# Designing a minibinder against a Flavobacteriaceae carrier domain-containing protein

Target, a carrier domain-containing protein from Flavobacteriaceae: MFSFFENKKEKESSSSNEKSSLDIVKELVLRINEDIDTDKIKPEELLENLGLDSIKFMDILLSLEDILGMELEYFIEEIELSEIVRVEDLVNTIDKLKS

Starting minibinder, 78 residues: NKIRKILETLEEAIDAFISGDKEKAFEKFEEFFDLMEENEESLDKIAEEFAKRSGMSKSRAEKLIKIFVGAYLEAKNQ

Predicted structure:
């Protein structure tokens, strides 16, 4: 199933927080690369094309601690980092961790 | 310069870890720690230098390094 449909339809447990996982990824990417055009941050885009090297990618994961309310060393074991190559992969990972 | 070599080795280890090349990641983390011992460098100093090189805060650099140190030590004991 294409993740962009899932992004638009995933609203299950956000009663107190309406920010989507895609919006979260956009904010994190812009914090790391503030010069990037937000229109380039779309589900099918490769993270490497957004200027995210391995260190910046890990910095994004660190930033997720406050958003998810859990420490990186705990949730990093539950994700397959090598499968996170596109924006949609990161979005799906966040959705999975929120559930 | 010894600090630069240590930081480059750490970066290679992280790259390998993220790409799923667990054997290379373990090899590079092992080299990182060997270099630390050889040059008598502390993790605090390396975290400070890593922060400068990467542009993240020292506290974020320390957290990241501690996560990988913990993962390496866990893998080594298996």
């Amino acid at each position: 199933m294409f993740s962009f449909f899932e992004n638009k339809k995933e609203k299950e447990s956000s009663s107190s927080n309406e920010k989507s996982s895609l919006d979260i990824v956009k904010e994190l990417v812009l914090r790391i690369n503030e010069d990037i055009d937000t229109d380039k941050i779309k589900p099918e885009e490769l993270l490497e094309n957004l200027g995210l090297d391995s260190i910046k990618f890990m910095d994004i994961l660190l930033s997720l601690e406050d958003i998810l309310g859990m420490e990186l060393e705990y949730f990093i074991e539950e994700i397959e980092l090598s499968e996170i190559v596109r924006v949609e992969d990161l979005v799906n990972t966040i959705d999975k961790l929120k559930s | 310069n010894k600090i630069r070599k240590i930081l480059e080795t750490l970066e290679e280890a992280i790259d390998a870890f993220i790409s799923g090349d667990k054997e290379k990641a373990f090899e590079k983390f092992e080299e990182f720690f060997d270099l630390m011992e050889e040059n008598e460098e502390s993790l605090d100093k390396i975290a400070e230098e890593f922060a400068k090189r990467s542009g993240m805060s020292k506290s974020r650099a320390e957290k990241l390094i501690k996560i990988f140190v913990g993962a390496y030590l866990e893998a080594k004991n298996q």

The largely helical target site combined nonpolar residues (Ile55, Phe57, Met58, Leu62, Leu72, Ile76, Leu81) with serines and acidic residues, including Asp59, Glu65, Asp66 and Glu73. The binder met it mainly through helices 1 and 4.

All structures and binding changes came from a model's predictions for each variant, not from measurement. Each round made substitutions in the best binder so far, the incumbent, and was compared with it.

## Round 1: Phe50Leu, Arg60His

Binder Phe50, in helix 3, packed against target Ile55. Arg60, in helix 4, formed a salt bridge with target Asp59, hydrogen-bonded to its backbone and to Ser63, and touched Leu62. The pair was predicted to improve binding and was carried forward.

Leu50 made no steady contact, while His60 hydrogen-bonded to target Asp59 and rested against Leu62 and Ser63. The salt bridge was apparently dispensable, though the contacts did not explain the gain.

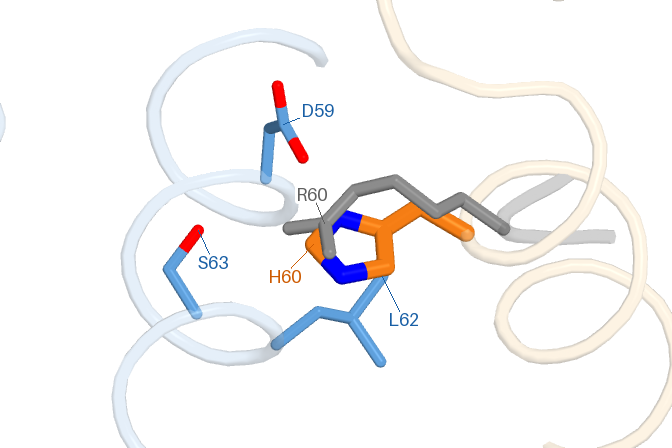
Arg60His with target Asp59, Leu62 and Ser63, showing the old side chain in gray, the new in orange and target residues in blue. Only one of the repeated predictions is pictured each time, with dashes for its possible hydrogen bonds; only those that persist from model to model count as bonds in the text.

## Round 2: Asp15Glu, Leu64Lys, Phe68Thr

Binder Asp15, in helix 1, hydrogen-bonded to target Ser54; Leu64 and Phe68, in helix 4, both leaned on target Met58. Predicted binding was far weaker.

The model could not place the variant reliably. Surrounding a methionine with charged and polar groups probably removed favorable hydrophobic burial, though Glu15 may have contributed.

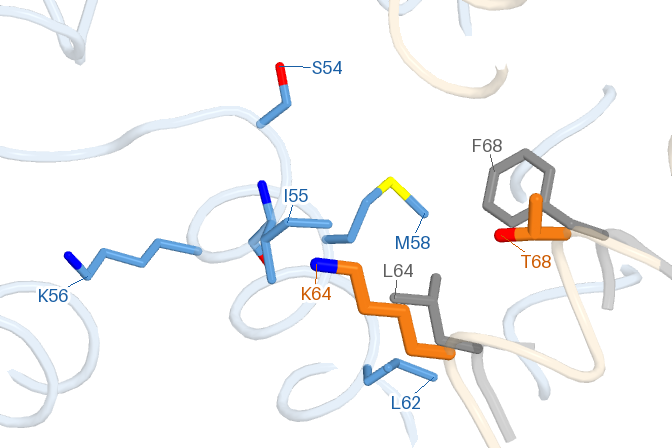
Leu64Lys and Phe68Thr, overlaid on the earlier pose, with target Ile55, Met58 and Leu62.

## Round 3: Ile18Ser, Lys63His

Binder Ile18, in helix 1, nestled against target Ser54, Phe57, Met58 and Leu81, and the backbones of Ile18 and target Ser82 shared a hydrogen bond. Binder Lys63, in helix 4, touched target Leu62 and paired with Glu65. The modelled interface deteriorated.

Ser18 kept only the backbone bond. His63 touched target Leu62 and Glu73 and hydrogen-bonded to Glu65 and Glu73, without a salt bridge. Lost nonpolar packing, lost charge or both could have been responsible.

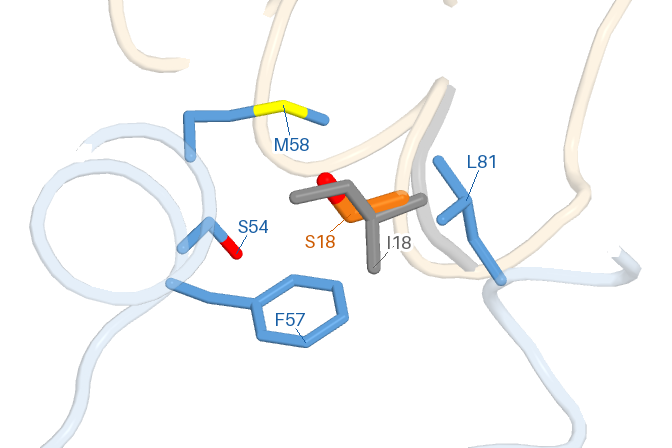
Ile18Ser with target Ser54, Phe57, Met58 and Leu81.

## Round 4: Ile18Leu, Lys63Ala

Binder Ile18 again started against the patch around target Phe57, and Lys63 against target Leu62 and Glu65. These substitutions were predicted to impair binding.

Leu18 kept the packing but lost the backbone bond to target Ser82, and binder Ile14 lost target Ile55, suggesting that different branching had shifted helix 1. Ala63 only grazed target Leu62 and could form no salt bridge.

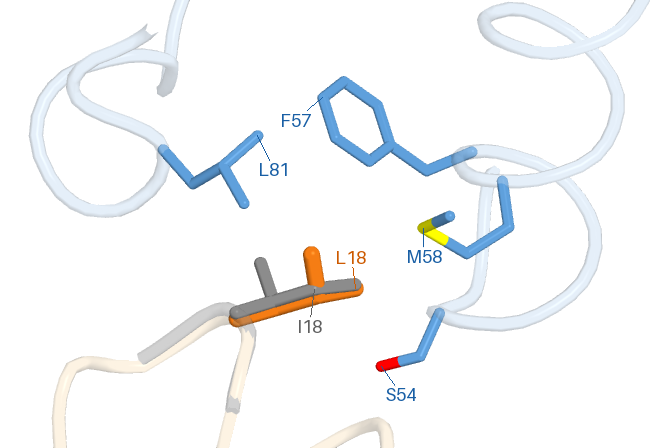
Ile18Leu with target Ser54, Phe57, Met58 and Leu81.

## Round 5: Ile67Val, Ala71Val

In helix 4, binder Ile67 lay against target Leu72 and Glu73, while Ala71 had no lasting contact. Predicted binding was stronger, and this variant became the incumbent.

Val67 kept the same partners, and Val71 still made no steady contact. A subtly better fit was possible, but the contacts offered no explanation.

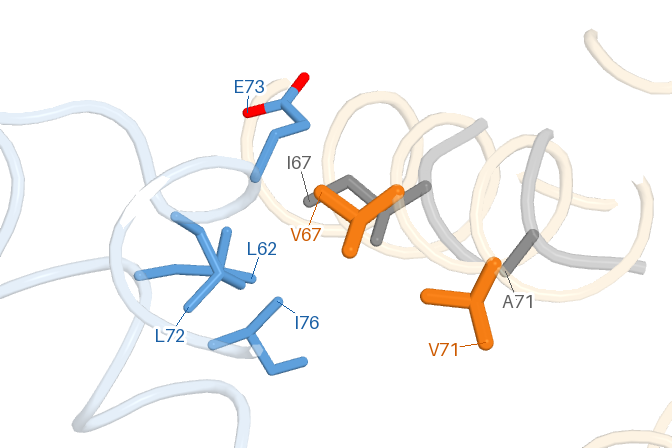
Ile67Val and Ala71Val with target Leu62, Leu72, Glu73 and Ile76.

## Round 6: Lys63Pro, Phe68Gln

Binder Lys63 touched target Leu62 and now formed salt bridges with both Glu65 and Glu73; Phe68 covered target Met58. The pair was predicted to be strongly deleterious.

Pro63 retained only target Leu62, and Gln68 scarcely reached Met58. Beyond these losses, proline lacks the amide hydrogen a helix needs and may have distorted helix 4.

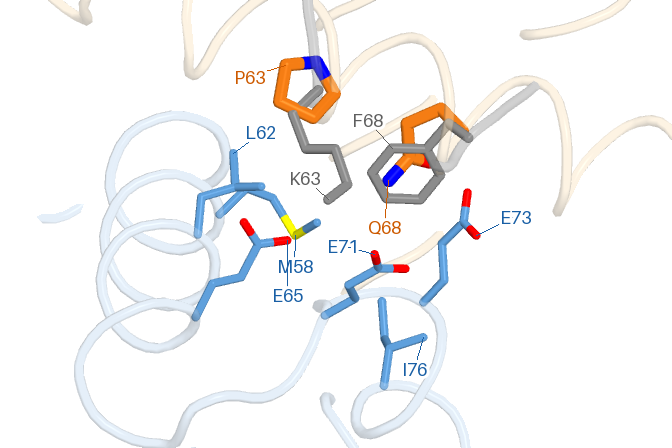
Lys63Pro and Phe68Gln with target Met58, Leu62, Glu65 and Glu73.

## Round 7: Ile18Leu, Met56Trp, Leu64Ile

Binder Ile18 sat by target Phe57, the loop residue Met56 by target Asp59, and Leu64 on target Met58 and Leu62. Predicted binding fell sharply.

No dependable binding pose emerged. All three replacements were hydrophobic, so shape or bulk was the likelier problem, but blame could not be assigned.

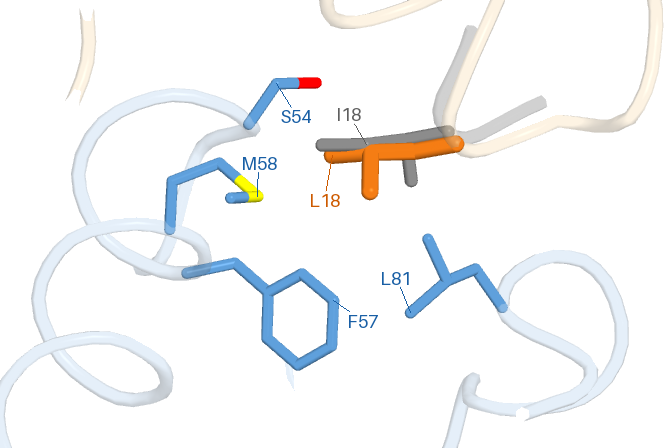
Ile18Leu with target Ser54, Phe57, Met58 and Leu81.

## Round 8: Asp15Glu, Met56Phe, Glu74Gly

Binder Asp15 hydrogen-bonded to target Ser54, Met56 touched target Asp59, and Glu74, in helix 4, lay near the like-charged target Glu77. The modelled interface deteriorated greatly.

The longer Glu15 lost the hydrogen bond, Phe56 touched target Ile55 as well as Asp59, and Gly74 had no steady partner. The lost bond, a rigid ring or glycine's weak helix preference may have outweighed any relief of repulsion.

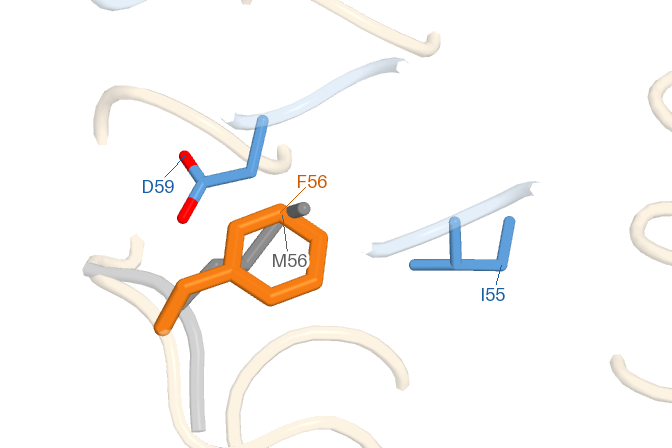
Met56Phe with target Ile55 and Asp59.

## Round 9: Ile14Arg, Lys63Ile

Binder Ile14, in helix 1, packed against target Ile55, while Lys63 touched target Leu62 and bridged Glu65 and Glu73. The changes were predicted to impair binding severely.

The variant's placement was uncertain. Both substitutions plausibly mismatched the surface, putting charge by a nonpolar residue and hydrocarbon by acidic ones.

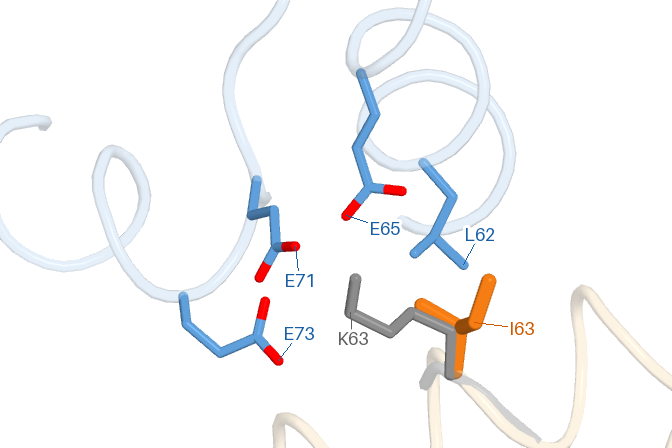
Lys63Ile, overlaid on the earlier pose, with target Leu62, Glu65 and Glu73.

## Round 10: Glu11Asp, Ile18Phe

Binder Glu11, in helix 1, rested on target Ile55, and Ile18 on the patch around target Phe57. Predicted binding was much weaker.

The shorter Asp11 hardly reached target Ile55. Phe18 kept its packing partners but, like leucine, lost the backbone bond to target Ser82; binder Leu64 also lost target Leu62. The ring may have wedged the proteins apart.

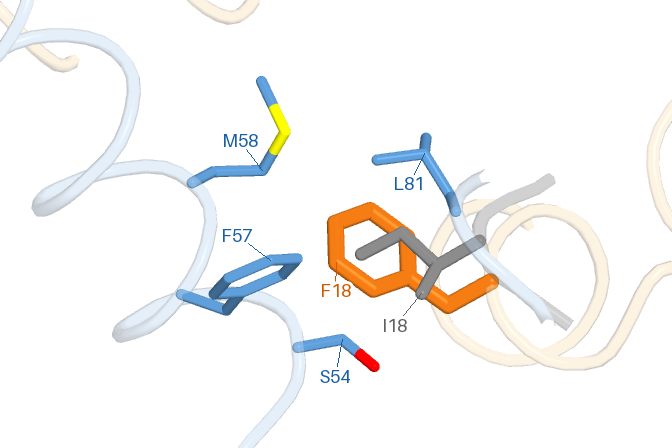
Ile18Phe with target Ser54, Phe57, Met58 and Leu81.

## Round 11: Ile18Val, His60Gln, Lys63Arg

Binder Ile18 occupied its usual patch, His60 contacted target Asp59, Leu62 and Ser63, and Lys63 paired with target Glu65 and Glu73. The combination was predicted to be neutral, so the incumbent stayed.

Val18 lost target Leu81 but kept the Ser82 backbone bond. Gln60 hydrogen-bonded to target Asp59 and Ser63, and Arg63 preserved both salt bridges. Valine branches at the beta carbon like isoleucine, and arginine is positive like lysine, which probably explained the tolerance.

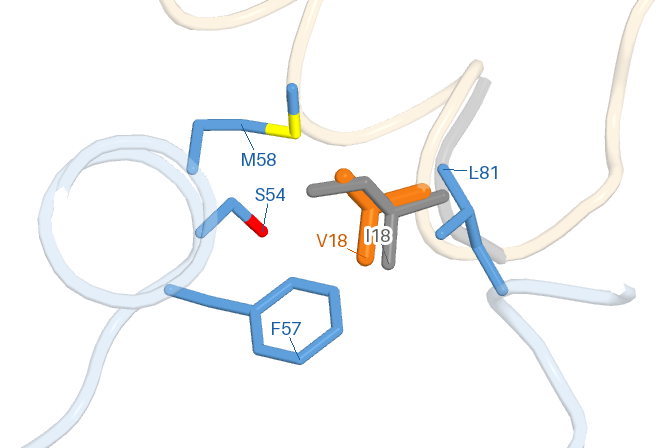
Ile18Val with target Ser54, Phe57, Met58 and Leu81.

## Round 12: Leu64Lys, Val67Pro

Binder Leu64 lay on target Met58 and Leu62, and Val67 on target Leu72 and Glu73. Predicted binding dropped steeply.

The model found no convincing arrangement. A buried lysine and a mid-helix proline could each have disrupted this face of helix 4.

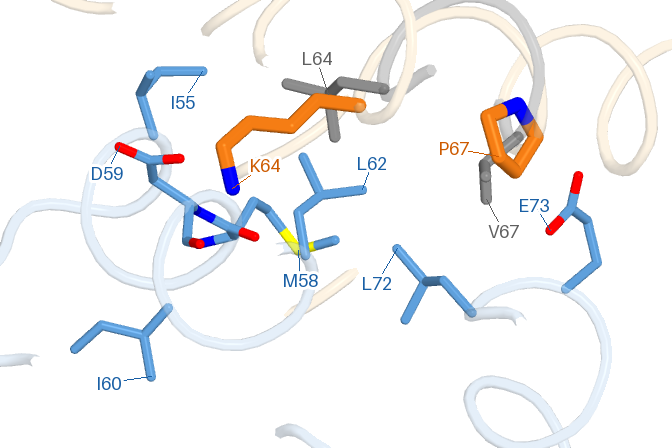
Leu64Lys and Val67Pro, overlaid on the earlier pose, with target Met58, Leu62, Leu72 and Glu73.

## Round 13: His60Asn, Lys63Arg, Lys66Glu

Binder His60 hydrogen-bonded to target Asp59, Lys63 bridged target Glu65 and Glu73, and Lys66, also in helix 4, had no steady partner. Predicted binding was essentially unchanged, and the incumbent remained.

Asn60 hydrogen-bonded to target Asp59 and Ser63, Arg63 kept both bridges but left Leu62, and Glu66 stayed unengaged. Binder Glu11 came near the like-charged target Asp53. Preserving the polar pairings seemed sufficient.

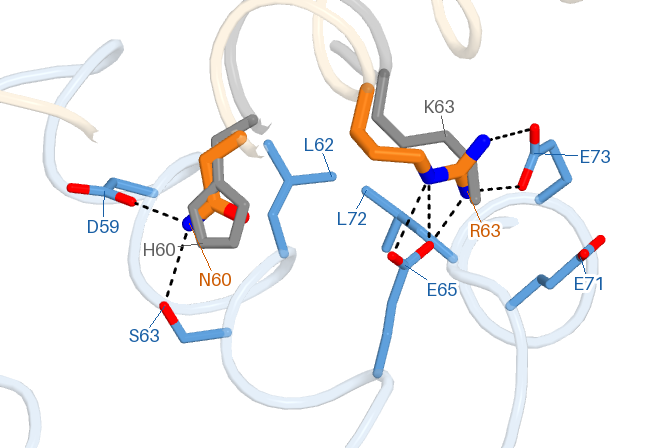
Lys63Arg and His60Asn with target Asp59, Ser63, Glu65 and Glu73.

## Round 14: Ile18Val, Ser19Lys, Ser59Arg

Binder Ile18 packed by target Phe57, neighboring Ser19 brushed target Ser82, and Ser59, in helix 4, had no steady contact. The set was predicted to be beneficial and became the incumbent.

Val18 again gave up target Leu81 while keeping the backbone bond, and Lys19 only skimmed target Ser54 and Ser82. Arg59 formed a salt bridge with target Asp66, and binder Asp15 gained packing against target Ser54. The bridge was a plausible contributor, though never tested alone.

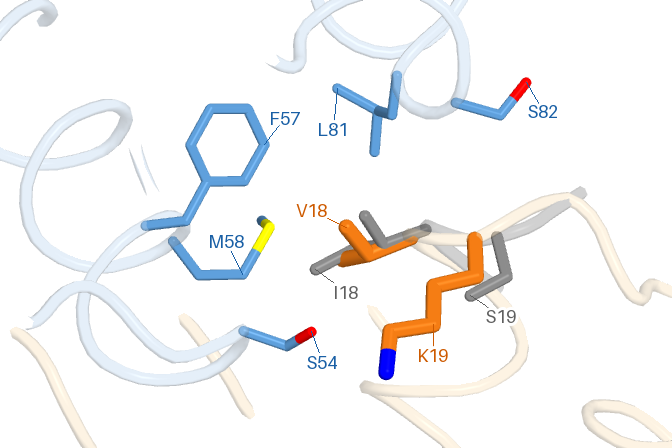
Ile18Val and Ser19Lys with target Ser54, Phe57, Met58, Leu81 and Ser82.

## Round 15: Leu7Val, Lys22Tyr, Ile65Ala

Binder Leu7, Lys22 and Ile65, in helices 1, 2 and 4 respectively, all lacked steady target contacts. The modelled interface held level, and the substitutions were not kept.

Only Tyr22 found a partner, hydrogen-bonding to target Glu80. Such a peripheral bond may gain little over bonding to water.

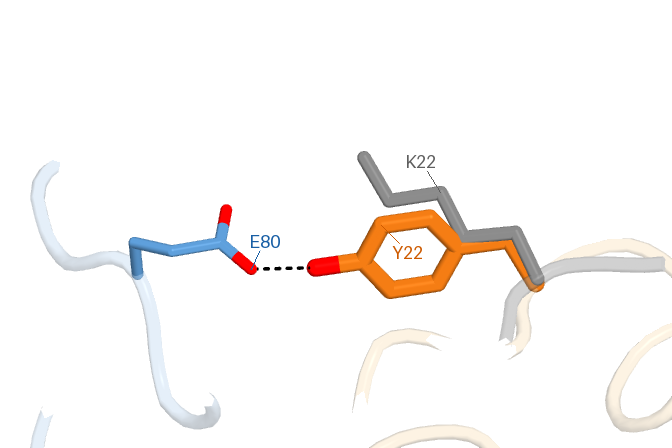
Lys22Tyr with target Glu80.

## Round 16: Lys19Asn, Met56Lys

Binder Lys19 lightly touched target Ser54 and Ser82, and Met56 lay against target Asp59. Predicted binding was far weaker.

Asn19 brushed only target Ser82, and Lys56 touched target Asp59 without forming a salt bridge. Binder Arg59 lost its bridge to target Asp66, Lys63 its bridge to target Glu73, and His60 its packing on target Ser63. Replacing the flexible, nonpolar methionine may have unsettled the adjoining helix.

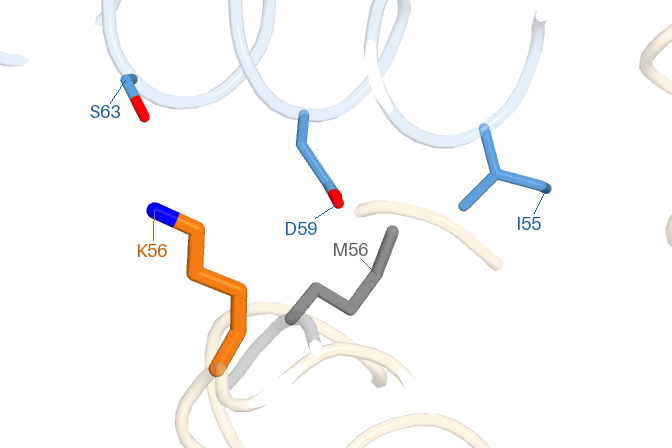
Met56Lys with target Ile55, Asp59 and Ser63.

## What the target wants

The best design came from round 14, carrying Ile18Val, Ser19Lys, Phe50Leu, Ser59Arg, Arg60His, Ile67Val and Ala71Val. Its interface was confidently modelled, and its predicted binding was far stronger than at the start.

Final sequence: NKIRKILETLEEAIDAFVKGDKEKAFEKFEEFFDLMEENEESLDKIAEELAKRSGMSKRHAEKLIKVFVGVYLEAKNQ

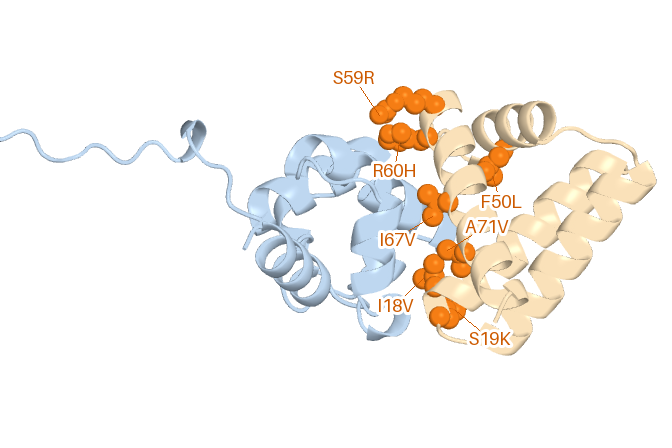
The final complex, with the target in pale blue, the binder in pale orange and side chains differing from the start as orange spheres.

The predictions favored a closely fitted nonpolar center: binder Ile14 on target Ile55, Leu64 and Phe68 on target Met58, and Val67 on target Leu72. Binder Phe17, never varied, covered target Ile76 and Leu81. Position 18 suited valine or isoleucine, which packed against target Phe57 while preserving the Ser82 backbone bond.

Around that center, they favored lysine or arginine at binder position 63 for target Glu65 and Glu73, Arg59 facing target Asp66, and histidine, glutamine or asparagine at 60 for target Asp59. Binder Glu11, Asp15 and Met56 appeared best retained.

Predicted binding suffered in variants with polar or charged residues in the nonpolar center, proline in helix 4, leucine or phenylalanine at 18, or no positive charge at 63. Because substitutions always came in groups, these preferences remained inferences.